The target is a DUF4440 domain-containing protein from Burkholderiales.

Target sequence: MNDERHDREVIRQLEDERYTAMLRKDIATLTRLLNERLIYMHSSGVTDTKESYVDGLRSGLWNYRRIERSDVRIEVQGDIALVFAKLAIELMSNDKLKSFEARVLAVWYRKRDGWQLTAVHSGALPPSP

Starting minibinder sequence: MLTPRQQSIFRALQRRVYKLQQQYEAGKISYEEMWRKMREFVQKYDDDDDDDLVDLMLAFILI

In silico complex, binder last:
Amino acid sequence: MNDERHDREVIRQLEDERYTAMLRKDIATLTRLLNERLIYMHSSGVTDTKESYVDGLRSGLWNYRRIERSDVRIEVQGDIALVFAKLAIELMSNDKLKSFEARVLAVWYRKRDGWQLTAVHSGALPPSP
Amino acid sequence: MLTPRQQSIFRALQRRVYKLQQQYEAGKISYEEMWRKMREFVQKYDDDDDDDLVDLMLAFILI
Repeated sequence: MNDERHDREVIRQLEDERYTAMLRKDIATLTRLLNERLIYMHSSGVTDTKESYVDGLRSGLWNYRRIERSDVRIEVQGDIALVFAKLAIELMSNDKLKSFEARVLAVWYRKRDGWQLTAVHSGALPPSP
Repeated sequence: MLTPRQQSIFRALQRRVYKLQQQYEAGKISYEEMWRKMREFVQKYDDDDDDDLVDLMLAFILI
């Protein structure tokens, strides 16, 4: 029986690695972490596969400067881990710093070679008053 | 919050993104062209103001 506390710590570390790779556009790391059947659903409803998501990062579609996570909750049940978080995101647009908030759900599946990210859904939050 | 005009523009973005995705899935435009056209929609409003609408539209397409 897997220790859920151990699994949560592994998932926390994998999430750190994933976000660092996203910010640095580290395609090799993301290719290792992403499941071949990844479904990445953006807040607009646009949906990426592993291949199209990696292509988007490589080409610079998402040019983030900072992503901070808060309110992180990791739920592990057997071979599935659900990660809920709030994101604070910064990017530059037309020489202006833009900031956004979102809520995200990430789903990790335990595979023979370690956990792999299999689904993501993000929802943009309205700007604060 | 968004004015009625700004809300209408945001709904237009939602419809635009939906149609662009359908065109991409049908092979009529490339993946890069789909994202470029979404960004161009938002860029039309960059000169209007640095207001909540542009921020919301950017969050919508980029997150």

Every structure and outcome here comes from computation rather than measurement.

The first mutant, I63L at the binder's C-terminus, is predicted to be neutral. Leucine keeps the backbone hydrogen bonds to target H42 and S122 and still lies against target I89 and F100, trading A102 for A124. The two similarly sized side chains appear interchangeable, and the starting design remains the running best.

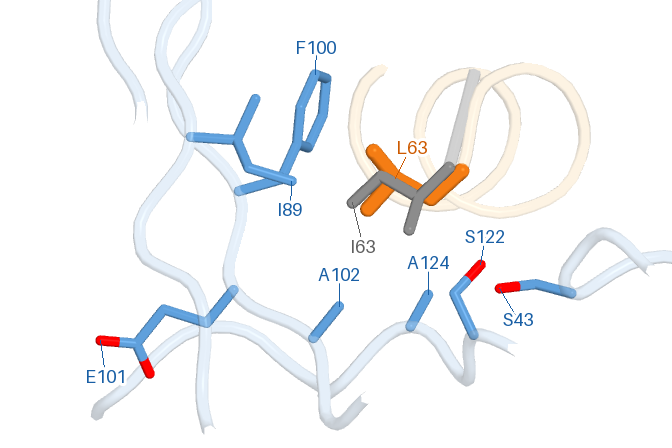
Binder I63L, with the old side chain gray, the new one orange, and target residues including I89, F100 and A102 blue. Dashes in these pictures mark polar contacts in a single prediction; the text counts only contacts that most of the models share.

D50T+L62R+I63L gives a large predicted loss and is dropped. The mutant cannot be placed reliably on the target, so its contacts are unknown. I63L is neutral alone and binder loop residue D50 has no stable contact, which casts suspicion on L62R: it puts a charge where binder helix 3 meets hydrophobic target L91.

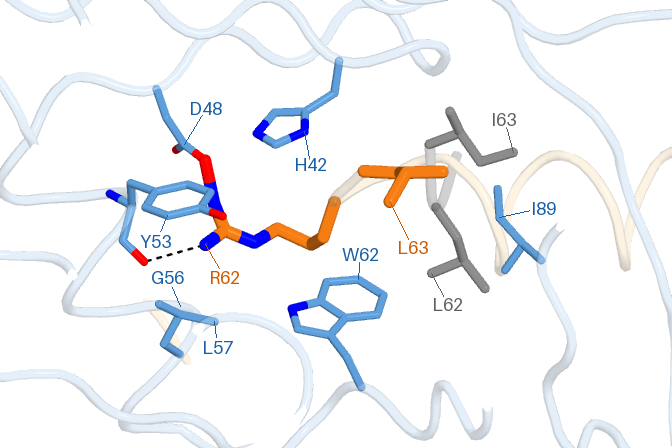
Binder I63L and L62R, with target H42, W62 and I89.

With Y31T, in helix 2, predicted binding is reduced. Tyrosine hydrogen-bonds to target D48 and the backbone of S52, and rests against both residues and target L61. Threonine only grazes D48 and S52, so its hydroxyl probably lacks the necessary reach. Tyrosine stays.

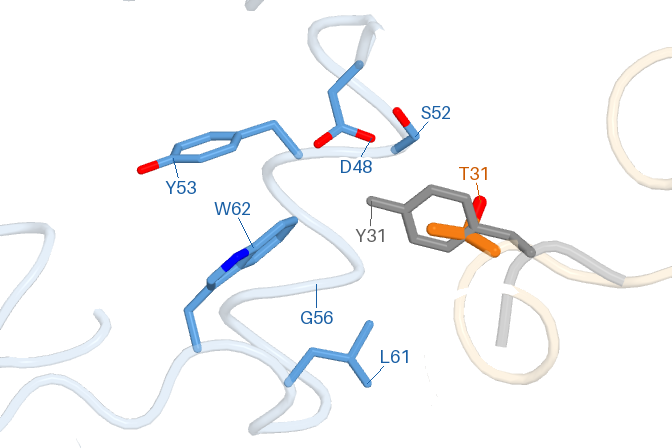
Binder Y31T, with target D48, S52 and L61.

Q21Y, in helix 1, is a predicted gain and becomes the running best. Both side chains lie against V46 on a target strand, but the aromatic ring plausibly covers that hydrophobic residue better than an amide does. Elsewhere, the salt bridge to target K98 passes from binder D55 to binder D46.

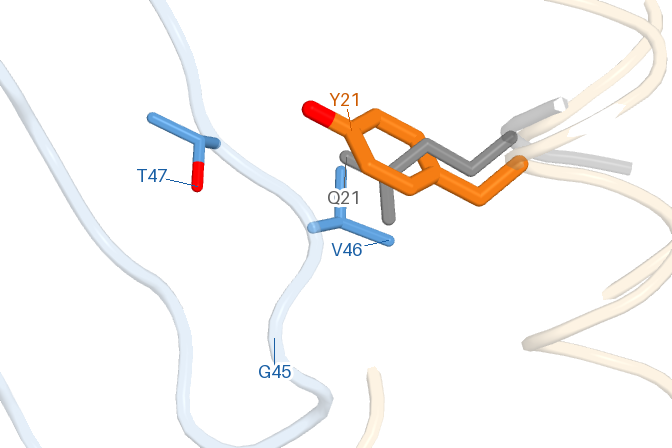
Binder Q21Y, with target G45, V46 and T47.

Predicted binding is unchanged by D52E, in helix 3, which is not kept. Either acid touches target P127, which offers no charge for a longer side chain to reach. Target K98 returns from binder D46 to D55, and binder Y21 and F60 pick up contacts, without net benefit.

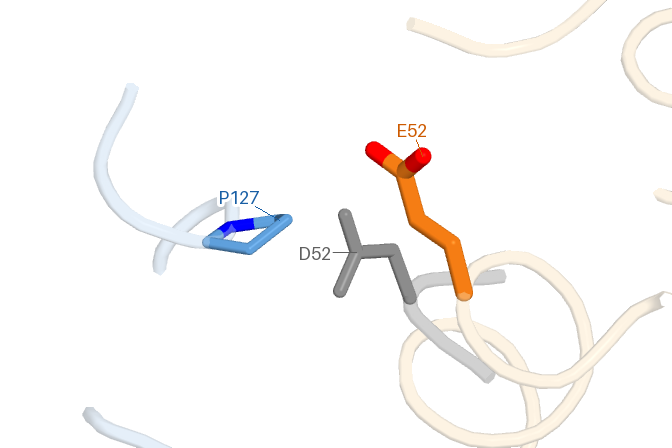
Binder D52E, with target P127.

W35F+A59M+L62I is predicted to be strongly deleterious and is discarded, with no trustworthy model of the complex. In the running best, W35 in helix 2 sits among target H42, V46, L61 and W62. In helix 3, binder A59 meets target F100, and binder L62 meets target W62 and L91. All the replacements are hydrophobic, suggesting a problem of shape, though no single change can be blamed.

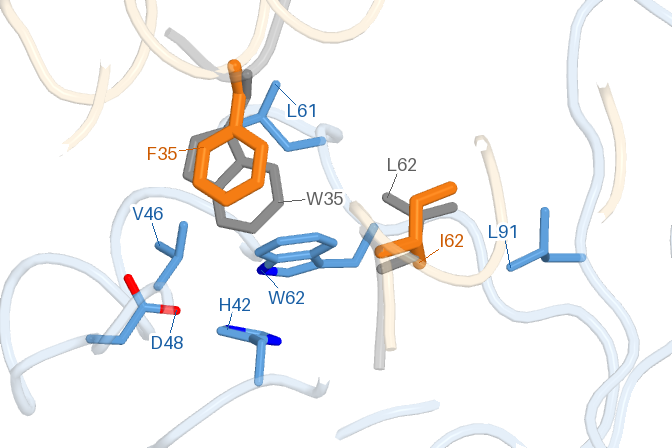
Binder L62I and W35F, with target H42, V46, W62 and L91.

F60Y, in helix 3, leaves predicted affinity about the same and is set aside. Both rings lie along target loop residues S43 and S44, and the main-chain hydrogen bond with S44 persists. The added hydroxyl finds no evident partner.

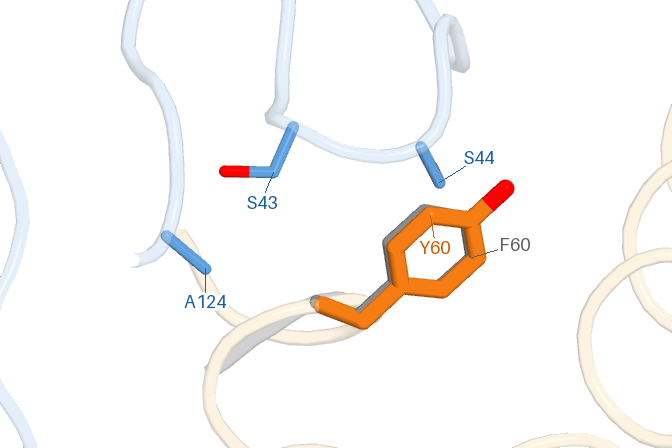
Binder F60Y, with target S43, S44 and A124.

Predicted affinity is lower with A59L, also in helix 3, so alanine stays. Leucine still touches target F100, reaches A124 and adds a backbone hydrogen bond to target S43. However, binder D52 leaves target P127, and binder L62 loses its backbone hydrogen bond to target W62. The extra bulk may shift the helix, costing more than the local contacts return.

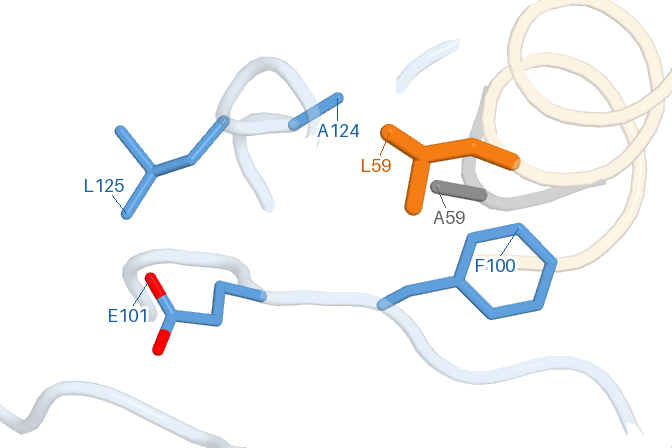
Binder A59L, with target F100 and A124.

Q43L, in helix 2, is predicted to be neutral and is not carried forward. Glutamine just brushes target N94, and leucine does the same at target S93. Neither seems engaged enough for its polarity to matter.

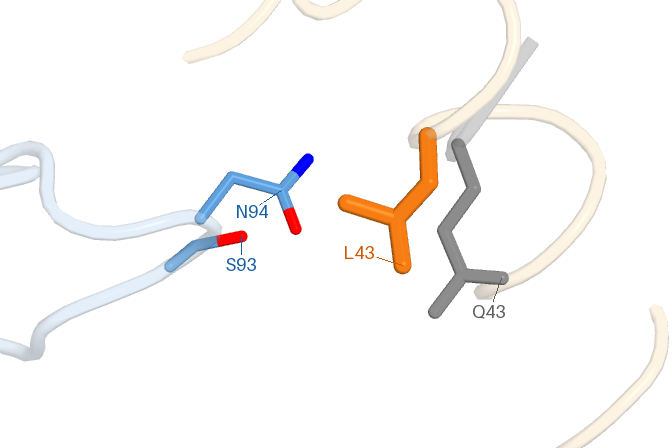
Binder Q43L, with target S93 and N94.

I63A improves predicted binding and joins the running best. The terminal residue gives up its contacts with target I89, F100, A102 and S122, keeps its backbone hydrogen bond to target H42, and forms one with the backbone of target S43. Binder A59 now reaches target A124, and binder L62 reaches target F100. Since leucine here is neutral, a smaller side chain may be what lets the terminus settle against the target.

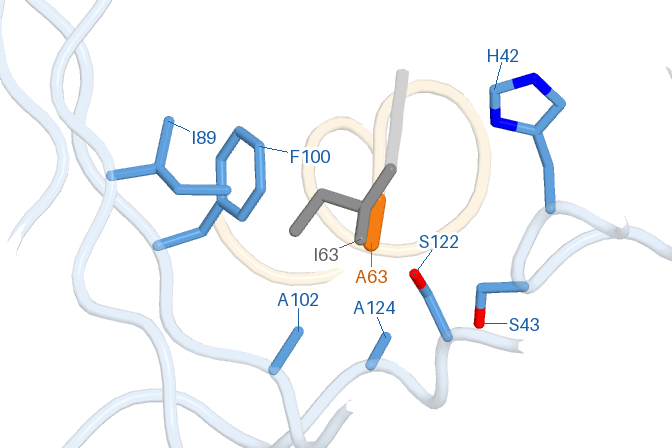
Binder I63A, with target H42, S43, I89 and F100.

A large predicted loss follows from E32P+R39W+A59I, which yields no dependable binding arrangement and is dropped. In the running best, helix 2 residue E32 only skims the target, R39 hydrogen-bonds to the backbone of target L61, and binder A59 fits against target F100 and A124. Proline could disturb helix 2, and isoleucine could crowd position 59 as leucine seems to, but the effects cannot be separated.

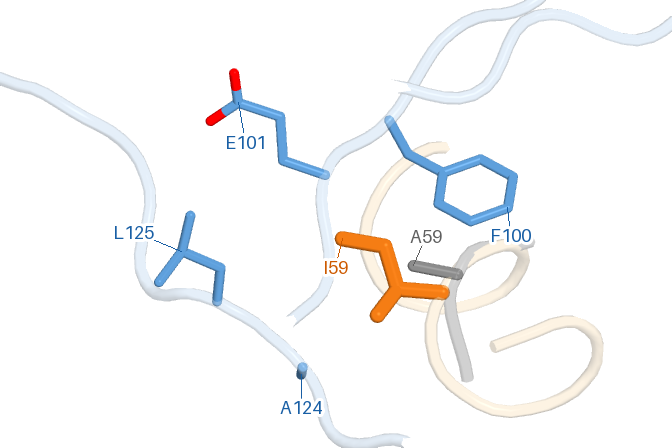
Binder A59I, with target F100 and A124.

Y31S+E32A+L56M is predicted to be deleterious, and the running best stands. Serine touches target S52 and hydrogen-bonds to target D55, but loses tyrosine's hold on target D48 and L61. Binder A32 also meets target D55, while methionine in helix 3 preserves leucine's contact with target P127. The resemblance to Y31T suggests that shortening position 31 is the main cost.

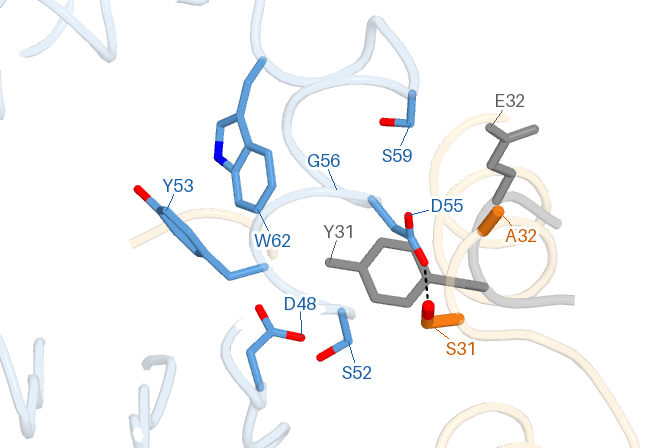
Binder Y31S and E32A, with target D48, S52 and D55.

Predicted affinity is higher with W35R, in helix 2, which becomes the running best. Arginine gives up tryptophan's packing against target V46 and W62 but still touches L61, and it forms a hydrogen bond to target H42 and a salt bridge with target D48. A long cationic side chain apparently suits this partly polar patch, with its carbon stem available for packing and its tip for the acid.

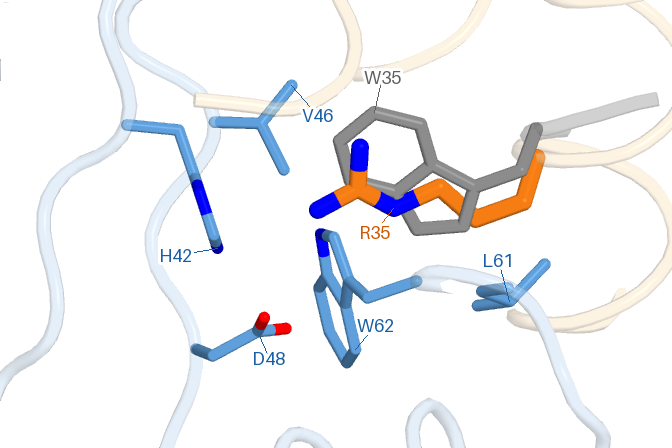
Binder W35R, with target H42, D48 and L61.

R39F+D55N+F60Y brings a predicted gain, and all three changes are kept. Binder R39 has only glancing contacts by now, whereas phenylalanine lies against hydrophobic target L61 and W62. In helix 3, N55 stays against target S99 and adds a hydrogen bond to its backbone, while Y60 repeats the contacts of F60. Binder D46 also gains salt bridges with target K96 and K98. F60Y alone is neutral in an earlier design, so the benefit probably comes from one or both of the other changes.

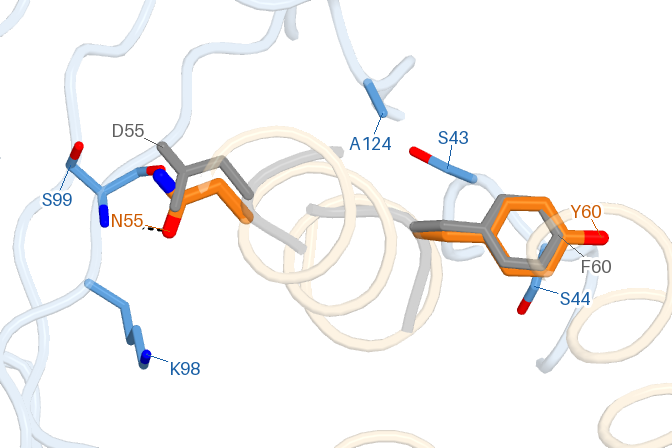
Binder F60Y and D55N, with target S43, S44 and S99.

L56Q, in helix 3, makes no appreciable difference to predicted binding, and the running best is retained. Leucine is only loosely near target L125 and P126, while glutamine rests on P127. Binder D52 loses its own contact with that proline, so the exchange may simply cancel out.

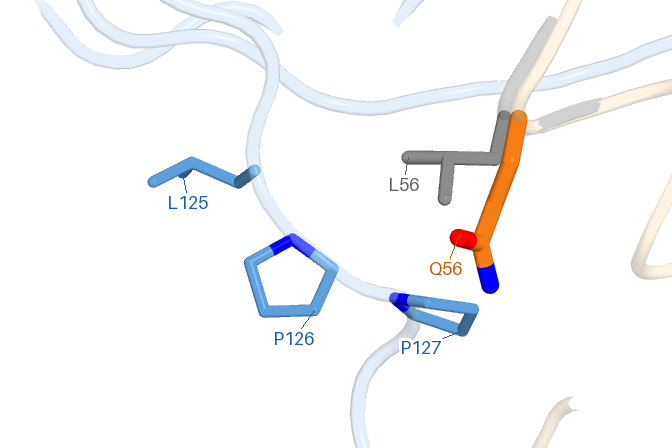
Binder L56Q, with target L125, P126 and P127.

Y31K+D50N+L56Q is predicted to be beneficial and becomes the running best. Lysine stays against target S52, replaces tyrosine's hydrogen bond to target D48 with a salt bridge, and hydrogen-bonds to the backbone of target T47. Binder R35 releases target D48 and H42 for the backbone of S52, while binder Y21 gains a hydrogen bond to target T47 and binder M34 meets target V46. Binder N50 makes no lasting contact and L56Q is neutral alone, so Y31K is the likeliest contributor, although it is not tested by itself. Unlike serine or threonine, lysine has both the length and the charge to engage target D48.

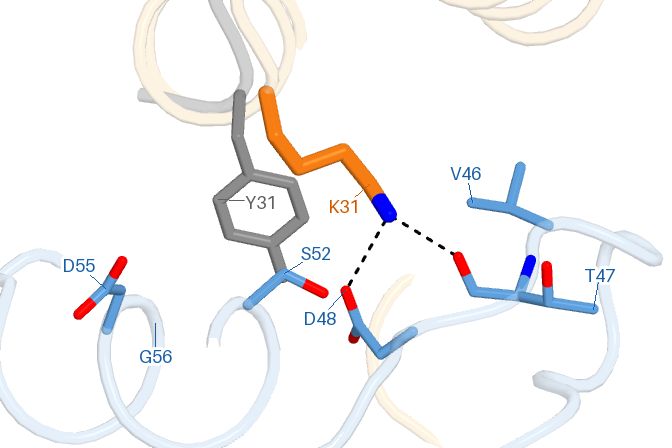
Binder Y31K, with target T47, D48 and S52.

With Y21W+V54S+L62S, predicted binding is greatly reduced, and the mutant is dropped. Tryptophan lies against target V46 and T47 but lacks tyrosine's hydrogen bonds to T47. In helix 3, S54 keeps valine's contact with target K98 and adds a hydrogen bond. Binder S62 loses leucine's packing against target W62, and its backbone hydrogen bond moves from target H42 to Y64. The losses at binder positions 21 and 62 are both plausible causes.

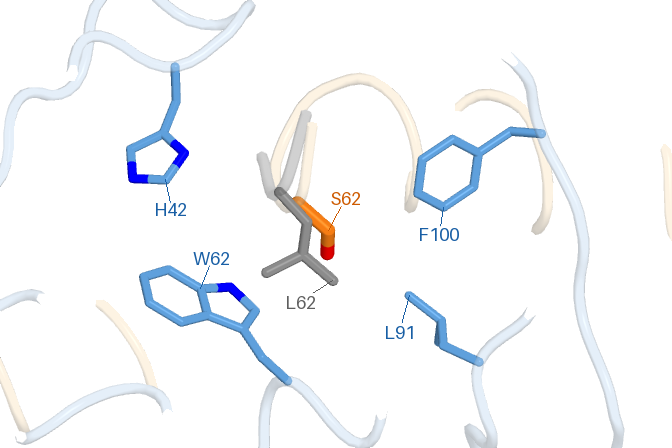
Binder L62S, with target H42, W62, L91 and F100.

The overall best design is Q21Y+Y31K+W35R+R39F+D50N+D55N+L56Q+F60Y+I63A, a large predicted gain over the start with a confidently modelled interface.

Final sequence: MLTPRQQSIFRALQRRVYKLYQQYEAGKISKEEMRRKMFEFVQKYDDDDNDDLVNQMLAYILA

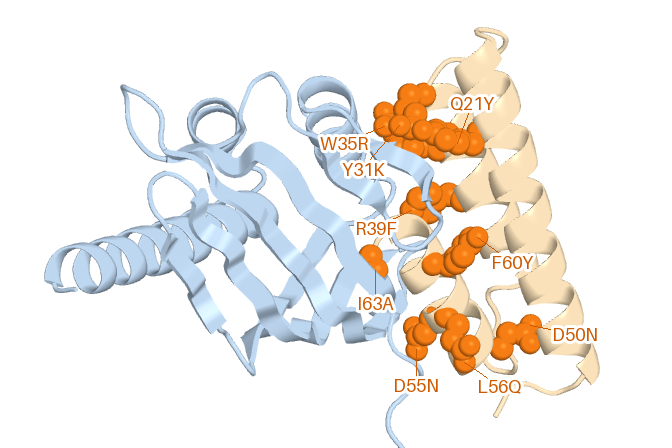
The whole final complex, with the target pale blue, the binder pale orange and side chains that differ from the start as orange spheres.

The predictions favor a binder that covers the target's V46–D48 strand with both packing and polar bonds. That means tyrosine at binder position 21 and a long side chain able to bond to target D48 at position 31, where the best design has lysine. Arginine is preferred to tryptophan at binder position 35, and it shares the target's L61 and W62 surface with phenylalanine at 39, although that ring is supported only in combination. In the models, acidic binder D46 pairs with target K96 and K98, and binder N55 bonds to the backbone of target S99. Binder L58 and A59 cover target F100, binder L62 meets target W62, and a small residue at 63 accompanies backbone bonds to target H42 and S43.

The predictions argue against short polar side chains at binder position 31 and against bulk at 59 or 63. Every mutant that replaces binder L62 shows a large predicted loss, always alongside other changes, so keeping leucine is the cautious choice. The single changes tried at binder positions 43, 52, 56 and 60 are predicted to be neutral, suggesting some freedom there.